# Shaping a minibinder against a metalloprotease

The binder covers a patch of this metalloprotease where a glycine-rich loop with exposed hydrophobic side chains lies beside aromatic strand residues, acidic loops and a helix bearing arginines.

Target sequence: MRISVTRTGGFAGLTRRGELETTGRADAPRLDSLARDAVADRTRTSGAPDGFRYEITVGDRTVRVDDPHLSEAQRALVRAVLDS

Starting binder, a helical protein of 85 residues: SIRRDIEDAARIFDRIRARGVNLEKYKRLLRKIVSDRDKDYVDEFIEVIARGDRKLHVRMTRRMARSSKRPLFLRFLRFLKRRFL

A model of the two together, with the target as the first chain:
């Protein structure tokens, strides 16, 4: 399962981007579950002025979500993709 | 007071930058001593301090000082002051 995340906004307007392929990873079952949950939640947000904004793409599905309104699955997924 | 703590932090960070001290090595520690939400902002925070953008790192410090993690954050500041200043 191919996952990409773009993070924009924040206090300084810094852009971060990450990609992750779950195939062959020991943690693939957890990541695949997080990814499915992350793009099933289609809440559009009006975020905090200084908060990060996220675009999450899993396969052909893309969702956009702003801090602080990330679901638990969305937050865990973006951290796994951007911090790896 | 929170206001005094924010002002003290700003002075410490500006002096740290003026001395050429690199805070990148403390990135993981900072993530452990801030609120869960603030963990994702640590990289930005360190870069903003290194750039000398006082307005921005004061705003970020204000968010951190208003969390339940303020005592840990203040302990980190005292460590920086003793170690580098």
């Amino acid at each position: 399962m191919r996952i990409s995340v773009t993070r924009t906004g924040g206090f300084a307007g810094l852009t971060r981007r990450g990609e992750l392929e779950t195939t062959g990873r020991a943690d693939a079952p957890r990541l695949d579950s997080l990814a499915r949950d992350a793009v099933a939640d289609r809440t559009r947000t009006s975020g905090a002025p200084d908060g990060f904004r996220y675009e999450i793409t899993v396969g052909d599905r893309t969702v956009r979500v702003d801090d602080p309104h990330l679901s638990e699955a969305q937050r865990a997924l973006v951290r796994a993709v951007l911090d790896s | 007071s929170i206001r005094r703590d924010i002002e003290d932090a700003a002075r410490i960070f500006d002096r740290i930058r003026a001395r050429g001290v690199n805070l990148e090595k403390y990135k993981r520690l900072l993530r452990k001593i801030v609120s869960d939400r603030d963990k994702d902002y640590v990289d930005e925070f360190i870069e903003v301090i290194a750039r000398g953008d006082r307005k921005l790192h004061v705003r970020m410090t204000r968010r951190m000082a208003r969390s339940s993690k303020r005592p840990l954050f203040l302990r980190f500041l005292r460590f920086l002051k003793r170690r580098f200043l």

All structures and binding effects described here come from computation, not experiment.

At the start, the binder's third helix reaches from target Arg79 past Phe52 to the loop holding Gly10, Phe11 and Ala12, while its fourth helix rests against target Phe11. Each candidate makes one or more replacements in the binder and is compared with the best design so far.

## 1. What does K39Y do in the third helix?

Result: Computed binding goes down sharply. Binder Lys39 only grazes target Arg79, and with tyrosine there the binder cannot be placed reliably. So faint an original contact does not explain the loss.

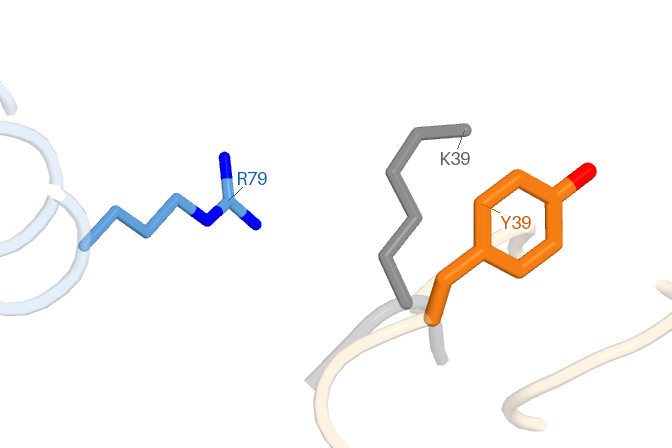
K39Y beside target Arg79, with the old side chain gray, the new one orange and the target's residues blue. Here and below, any dashes link polar atoms that lie close in one sampled model; the text goes by what most predictions agree on, which may be fewer bonds.

## 2. Does R75K in the fifth helix matter?

Result: The replacement is predicted to be neutral and is not kept. Neither arginine nor lysine at binder position 75 holds a contact with the target, and the charge is preserved. Elsewhere, binder Arg37 gains packing against target Pro68, while binder Asp43 loses its salt bridge to target Arg16.

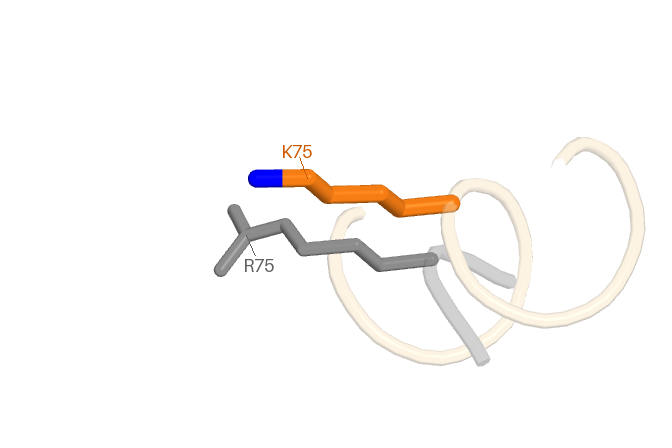
R75K on the binder, with no target residue near enough to draw.

## 3. What happens when K39Y and R75K are combined?

Result: Predicted affinity falls steeply. No dependable binding arrangement emerges, just as with K39Y alone, so the conservative change in the fifth helix offers no rescue.

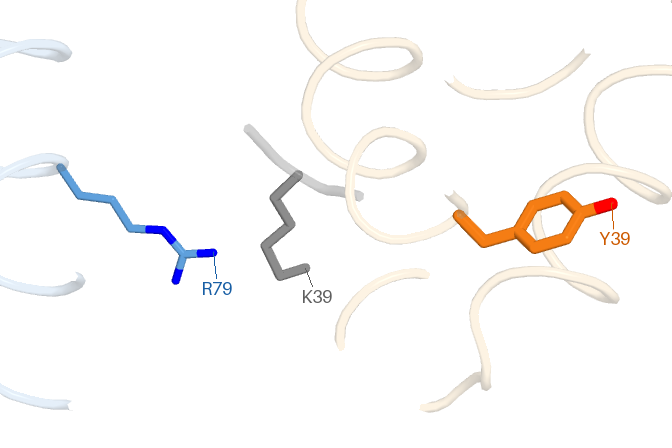
K39Y near target Arg79, with the variant laid onto the earlier design's pose.

## 4. How do V48F and M60R fare together?

Result: The pair is predicted to be strongly deleterious. Binder Phe48 presses on target Ala12, which valine only brushed. Binder Arg60 trades methionine's packing against target Phe11 for contact with Ala12 and hydrogen bonds to the backbone of Gly10 and Phe11.

The binder shifts, gaining contacts with target Phe11 and Leu14, but its Asp40 loses salt bridges to target Arg75 and Arg79, and its Asp36 loses a hydrogen bond to the latter. The gains at the loop may come at the expense of the grip on the target helix.

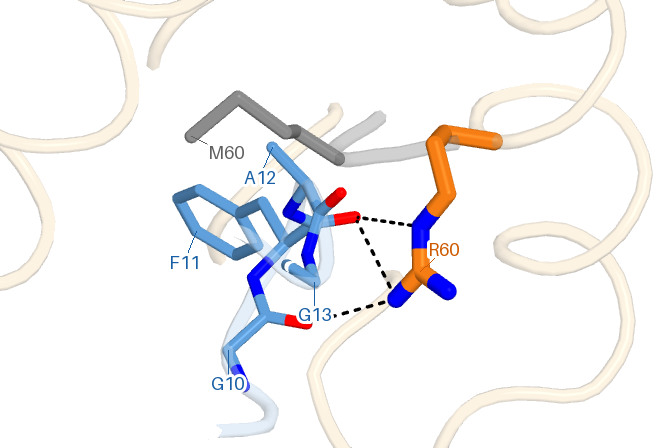
M60R near target Gly10, Phe11 and Ala12, with the old binder laid onto the new pose.

## 5. What follows from D36L with E44D?

Result: Computed binding goes far down, and the binder has no clear placement. Binder Asp36 had formed a salt bridge with target Arg79, and binder Glu44 had hydrogen-bonded to the backbone of target Phe11 and Ala12. Leucine removes a charge and aspartate shortens the reach, so either could contribute.

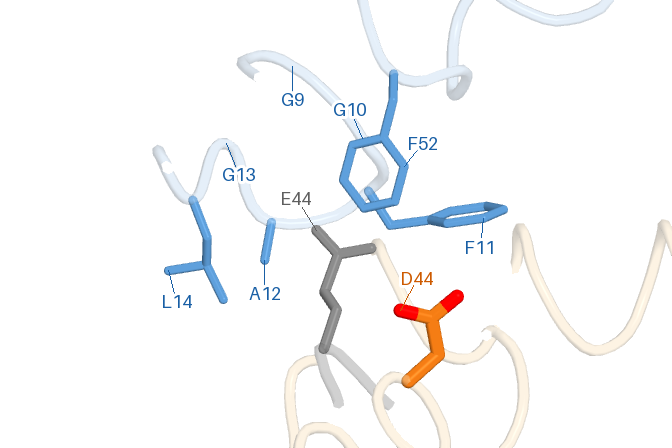
E44D near target Phe11, Ala12 and Phe52, overlaid on the earlier pose.

## 6. What if K39Y is paired with F76I?

Result: Predicted affinity rises greatly, and both replacements are carried forward. Binder Tyr39 lies against target Arg79, where an aromatic ring can suit the flat, charged end of arginine. Binder Asp40 switches its salt bridge from target Arg75 to Arg7 and escapes the like charge of target Asp83, which now pairs with binder Arg31.

Binder position 76 has no lasting target contact before or after, yet F76I is all that separates this candidate from the first. It may adjust how the binder's helices fit together. Whether Tyr39 is needed remains open, since F76I is not tried alone.

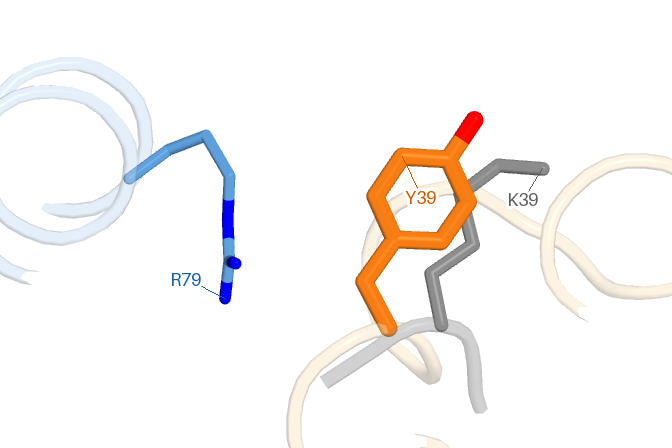
K39Y next to target Arg79.

## 7. How does the design respond to E44A and E47N?

Result: Computed binding goes down heavily, leaving no trustworthy model of the complex. Alanine cannot make binder Glu44's hydrogen bonds to the target loop, and asparagine may not reach target Leu14 as binder Glu47 did. Their effects cannot be separated here.

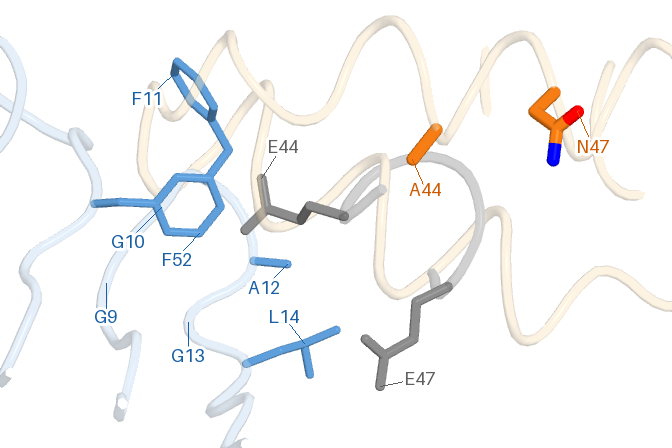
E44A and E47N near target Phe11, Ala12, Leu14 and Phe52, overlaid on the earlier pose.

## 8. What does R63V do in the fourth helix?

Result: It is predicted to be highly deleterious, and the binder's position becomes uncertain. In the best design so far, binder Arg63 lies along target Phe11, hydrogen-bonds to its backbone and forms a salt bridge with target Asp50. A short, uncharged valine probably cannot replace that combination.

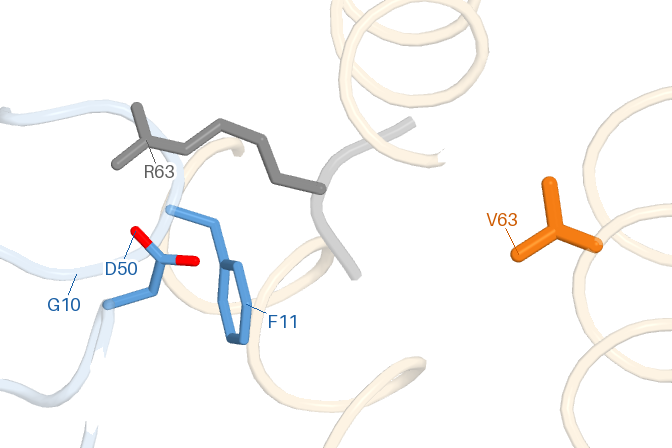
R63V near target Gly10, Phe11 and Asp50, overlaid on the earlier pose.

## 9. What comes of exchanging an acid for an amide with D40N?

Result: Predicted affinity falls sharply, with no reliable docking. Binder Asp40 had nestled against target Arg7 and Phe52, forming a salt bridge to Arg7 and a hydrogen bond to Tyr54. Asparagine is nearly the same size, which suggests that the negative charge is what matters.

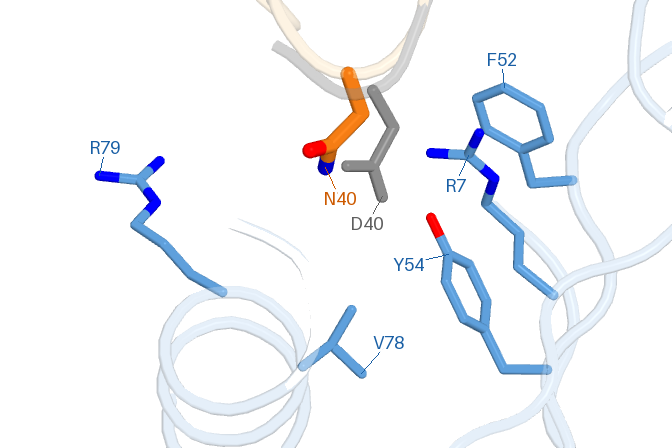
D40N among target Arg7, Phe52, Tyr54 and Arg79.

## 10. Where do E44K and R63P lead?

Result: Together they are predicted to be severely deleterious, and no convincing complex forms. Lysine reverses the charge with which binder Glu44 met the target loop's backbone. Proline removes the arginine that engaged target Phe11 and Asp50, and may also distort the fourth helix.

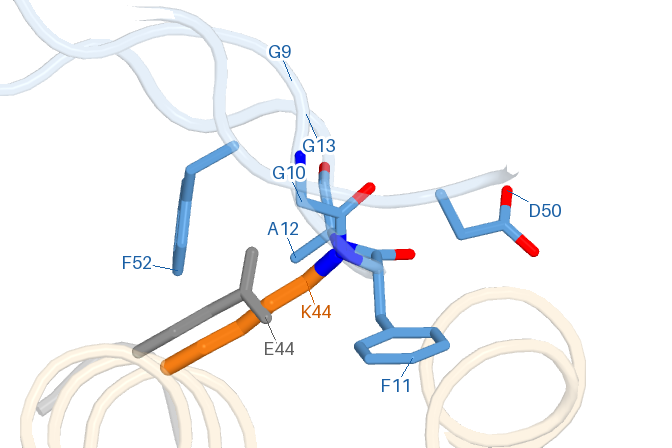
E44K near target Phe11, Ala12, Asp50 and Phe52, overlaid on the earlier pose.

## 11. What is the effect of E44L with R59M?

Result: Computed binding goes down a long way. Binder Leu44 touches target Ala12, Leu14 and Phe52 but lacks glutamate's hydrogen bonds. Binder Met59 rests on target Ala12, whose backbone arginine had bonded. Binder Tyr41 also loses its hydrogen bond to the backbone of target Phe52. The combined polar losses may outweigh the new packing, though neither replacement is isolated.

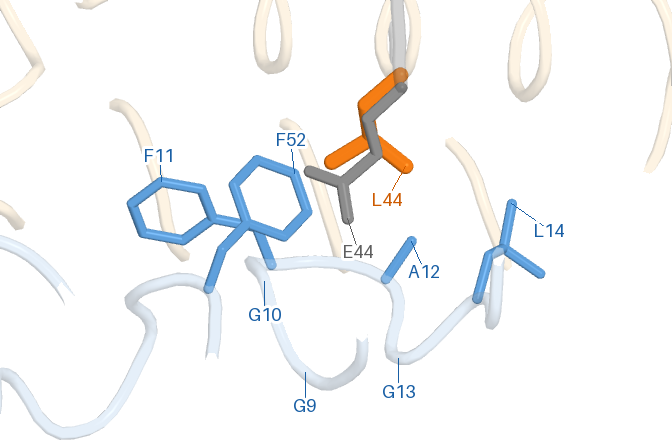
E44L beside target Ala12, Leu14 and Phe52.

## 12. How does Y41I affect the interface?

Result: Predicted affinity falls by a wide margin. Binder Tyr41 had contacted target Phe11, Gly51, Phe52 and Asp67, hydrogen-bonding to Asp67 and the Phe52 backbone. Isoleucine retains only the Phe11 contact, so this site appears to favor a ring with a polar tip.

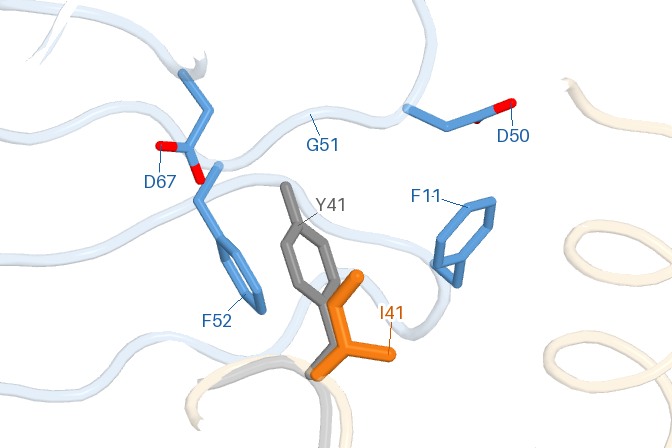
Y41I among target Phe11, Gly51, Phe52 and Asp67.

## 13. What does E44V do on its own?

Result: The replacement is predicted to be beneficial and joins the best design so far. Binder Val44 sits against target Phe52, giving up glutamate's packing and hydrogen bonds at the glycine-rich loop. Binder Glu47 also draws away from target Leu14.

Fewer contacts do not explain a gain, but valine may spare the cost of burying a charge among hydrophobic groups. Alanine and leucine would do so too, but they differ in shape and each came with a second replacement.

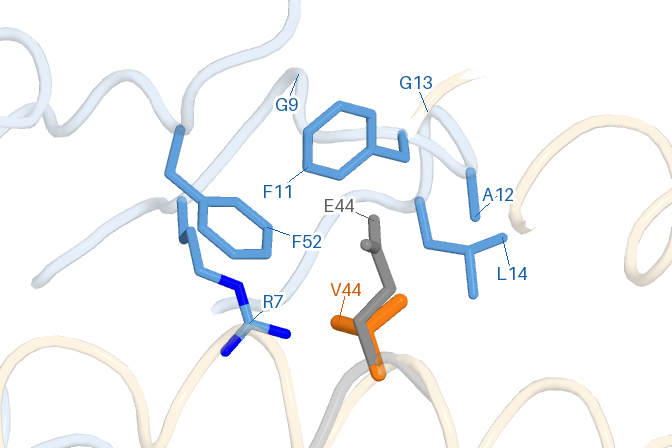
E44V near target Phe11, Ala12 and Phe52.

## 14. How do Y39D and R59M work out?

Result: Computed binding goes down steeply. Binder Asp39 replaces tyrosine's packing against target Arg79 with a salt bridge, and binder Met59 settles on target Ala12, which arginine now only skimmed. Other contacts appear, including a salt bridge from binder Lys69 to target Asp67, so the contacts do not account for the decline. R59M features in two much poorer candidates, but never alone.

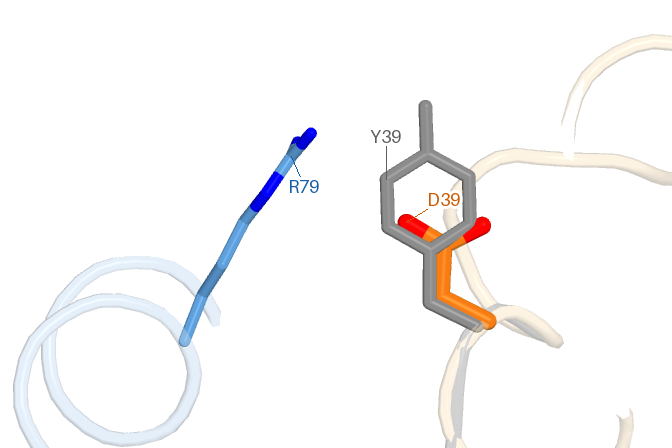
Y39D beside target Arg79.

## 15. What does a large ring bring in E47W?

Result: Predicted affinity falls greatly. Binder Trp47 leans on target Leu14, which glutamate scarcely reached, while binder Arg51 loses its own contact with that leucine. The ring may simply displace a useful neighbor.

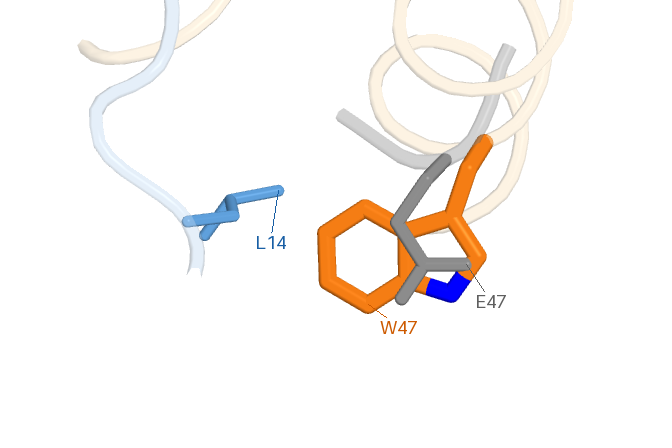
E47W beside target Leu14.

## 16. Does reversing a charge with R37E make a difference?

Result: Computed binding stays about level, and the replacement is not kept. Binder Arg37 lay at the fringe of target Asp67 and Arg75. Glutamate rests against target Arg75 without forming a salt bridge, suggesting that charge counts for little here.

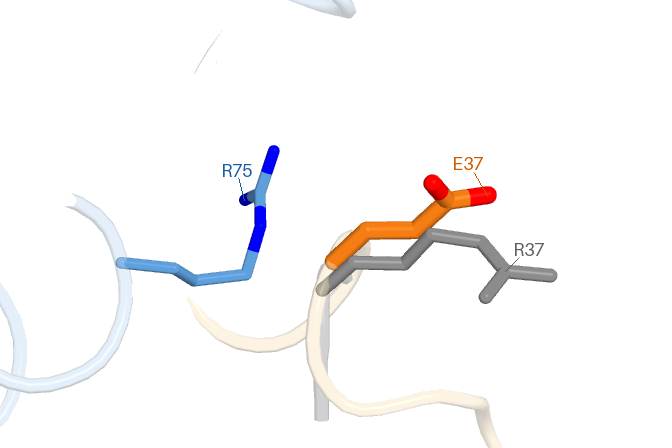
R37E beside target Arg75.

## 17. What about R66F in the fourth helix?

Result: It is predicted to be neutral, so the binder retains Arg66. Neither side chain engages the target consistently, which probably explains the tolerance.

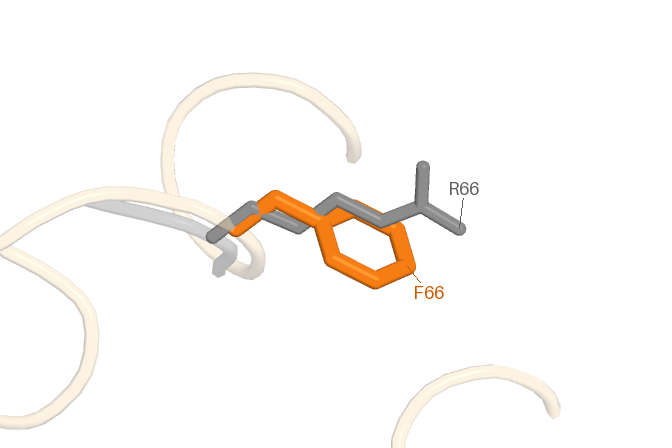
R66F on the binder, with no target residue within drawing range.

## 18. What does one extra carbon do in V48I?

Result: The change is predicted to be strongly deleterious, and the binder no longer finds a well-defined position. Binder Val48 makes only glancing contact with target Ala12 and Leu14, which hardly explains the effect. Space may be tight here, consistent with the shift in the candidate containing V48F.

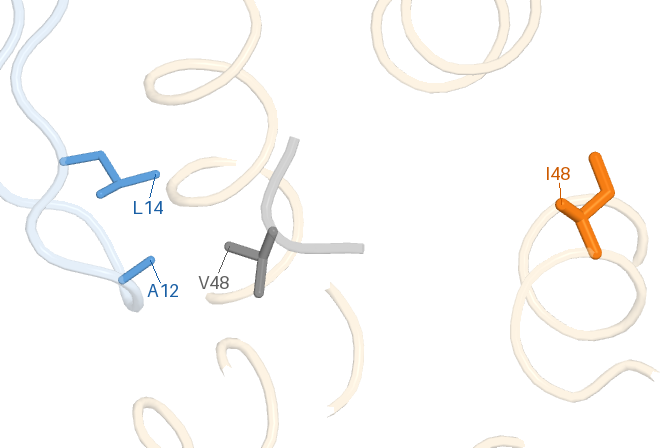
V48I near target Ala12 and Leu14, overlaid on the earlier pose.

## 19. What happens with K25L and V44E?

Result: Predicted affinity falls sharply, and the complex cannot be modelled with confidence. V44E replaces the valine against target Phe52 with the glutamate of candidate 6, which had a defined interface. That casts suspicion on K25L for the lost placement. Binder Lys25, in the second helix, makes no regular target contact, so its role may lie in the binder's own fold.

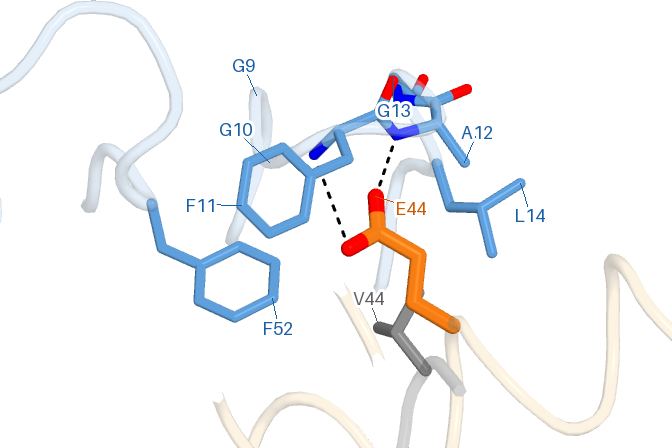
V44E near target Phe11, Ala12 and Phe52.

## Which design comes out on top?

Candidate 13 is the overall best. It carries K39Y, E44V and F76I, and its predicted affinity is far above that of the start.

Final sequence: SIRRDIEDAARIFDRIRARGVNLEKYKRLLRKIVSDRDYDYVDVFIEVIARGDRKLHVRMTRRMARSSKRPLFLRILRFLKRRFL

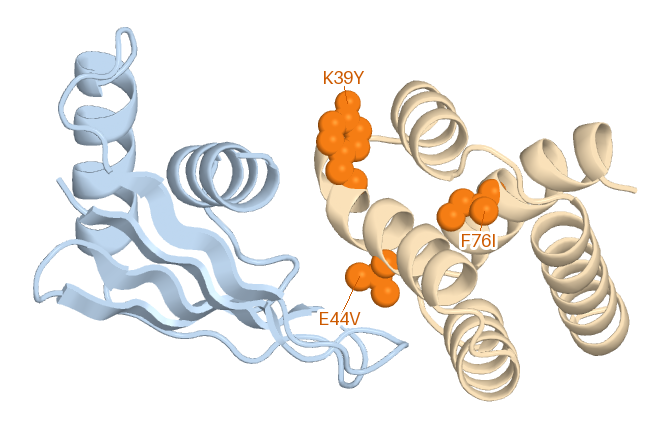
The final complex, with the target pale blue, the binder pale orange and side chains that differ from the start as orange spheres.

## What does this target want from a binder?

The predictions favor three binder anchors that combine packing with polar bonds. Position 40 needs a negative charge facing target Arg7, Tyr54 and Arg79. Position 41 suits a tyrosine reaching target Phe11, Phe52 and Asp67, and position 63 an arginine spanning target Phe11 and Asp50.

Around these, the favored design has a compact, nonpolar Val44 against target Phe52, and Leu56, Met60 and Met64 covering target Phe11 and Ala12. Binder Tyr39 against target Arg79 is favored only in the company of Ile76, a sign that residues away from the interface can matter.

The predictions argue against neutralizing or shortening the anchors and against adding bulk at binder positions 47 and 48, near target Leu14 and Ala12. New contacts alone are a poor guide, since several candidates gain them while computed binding goes down.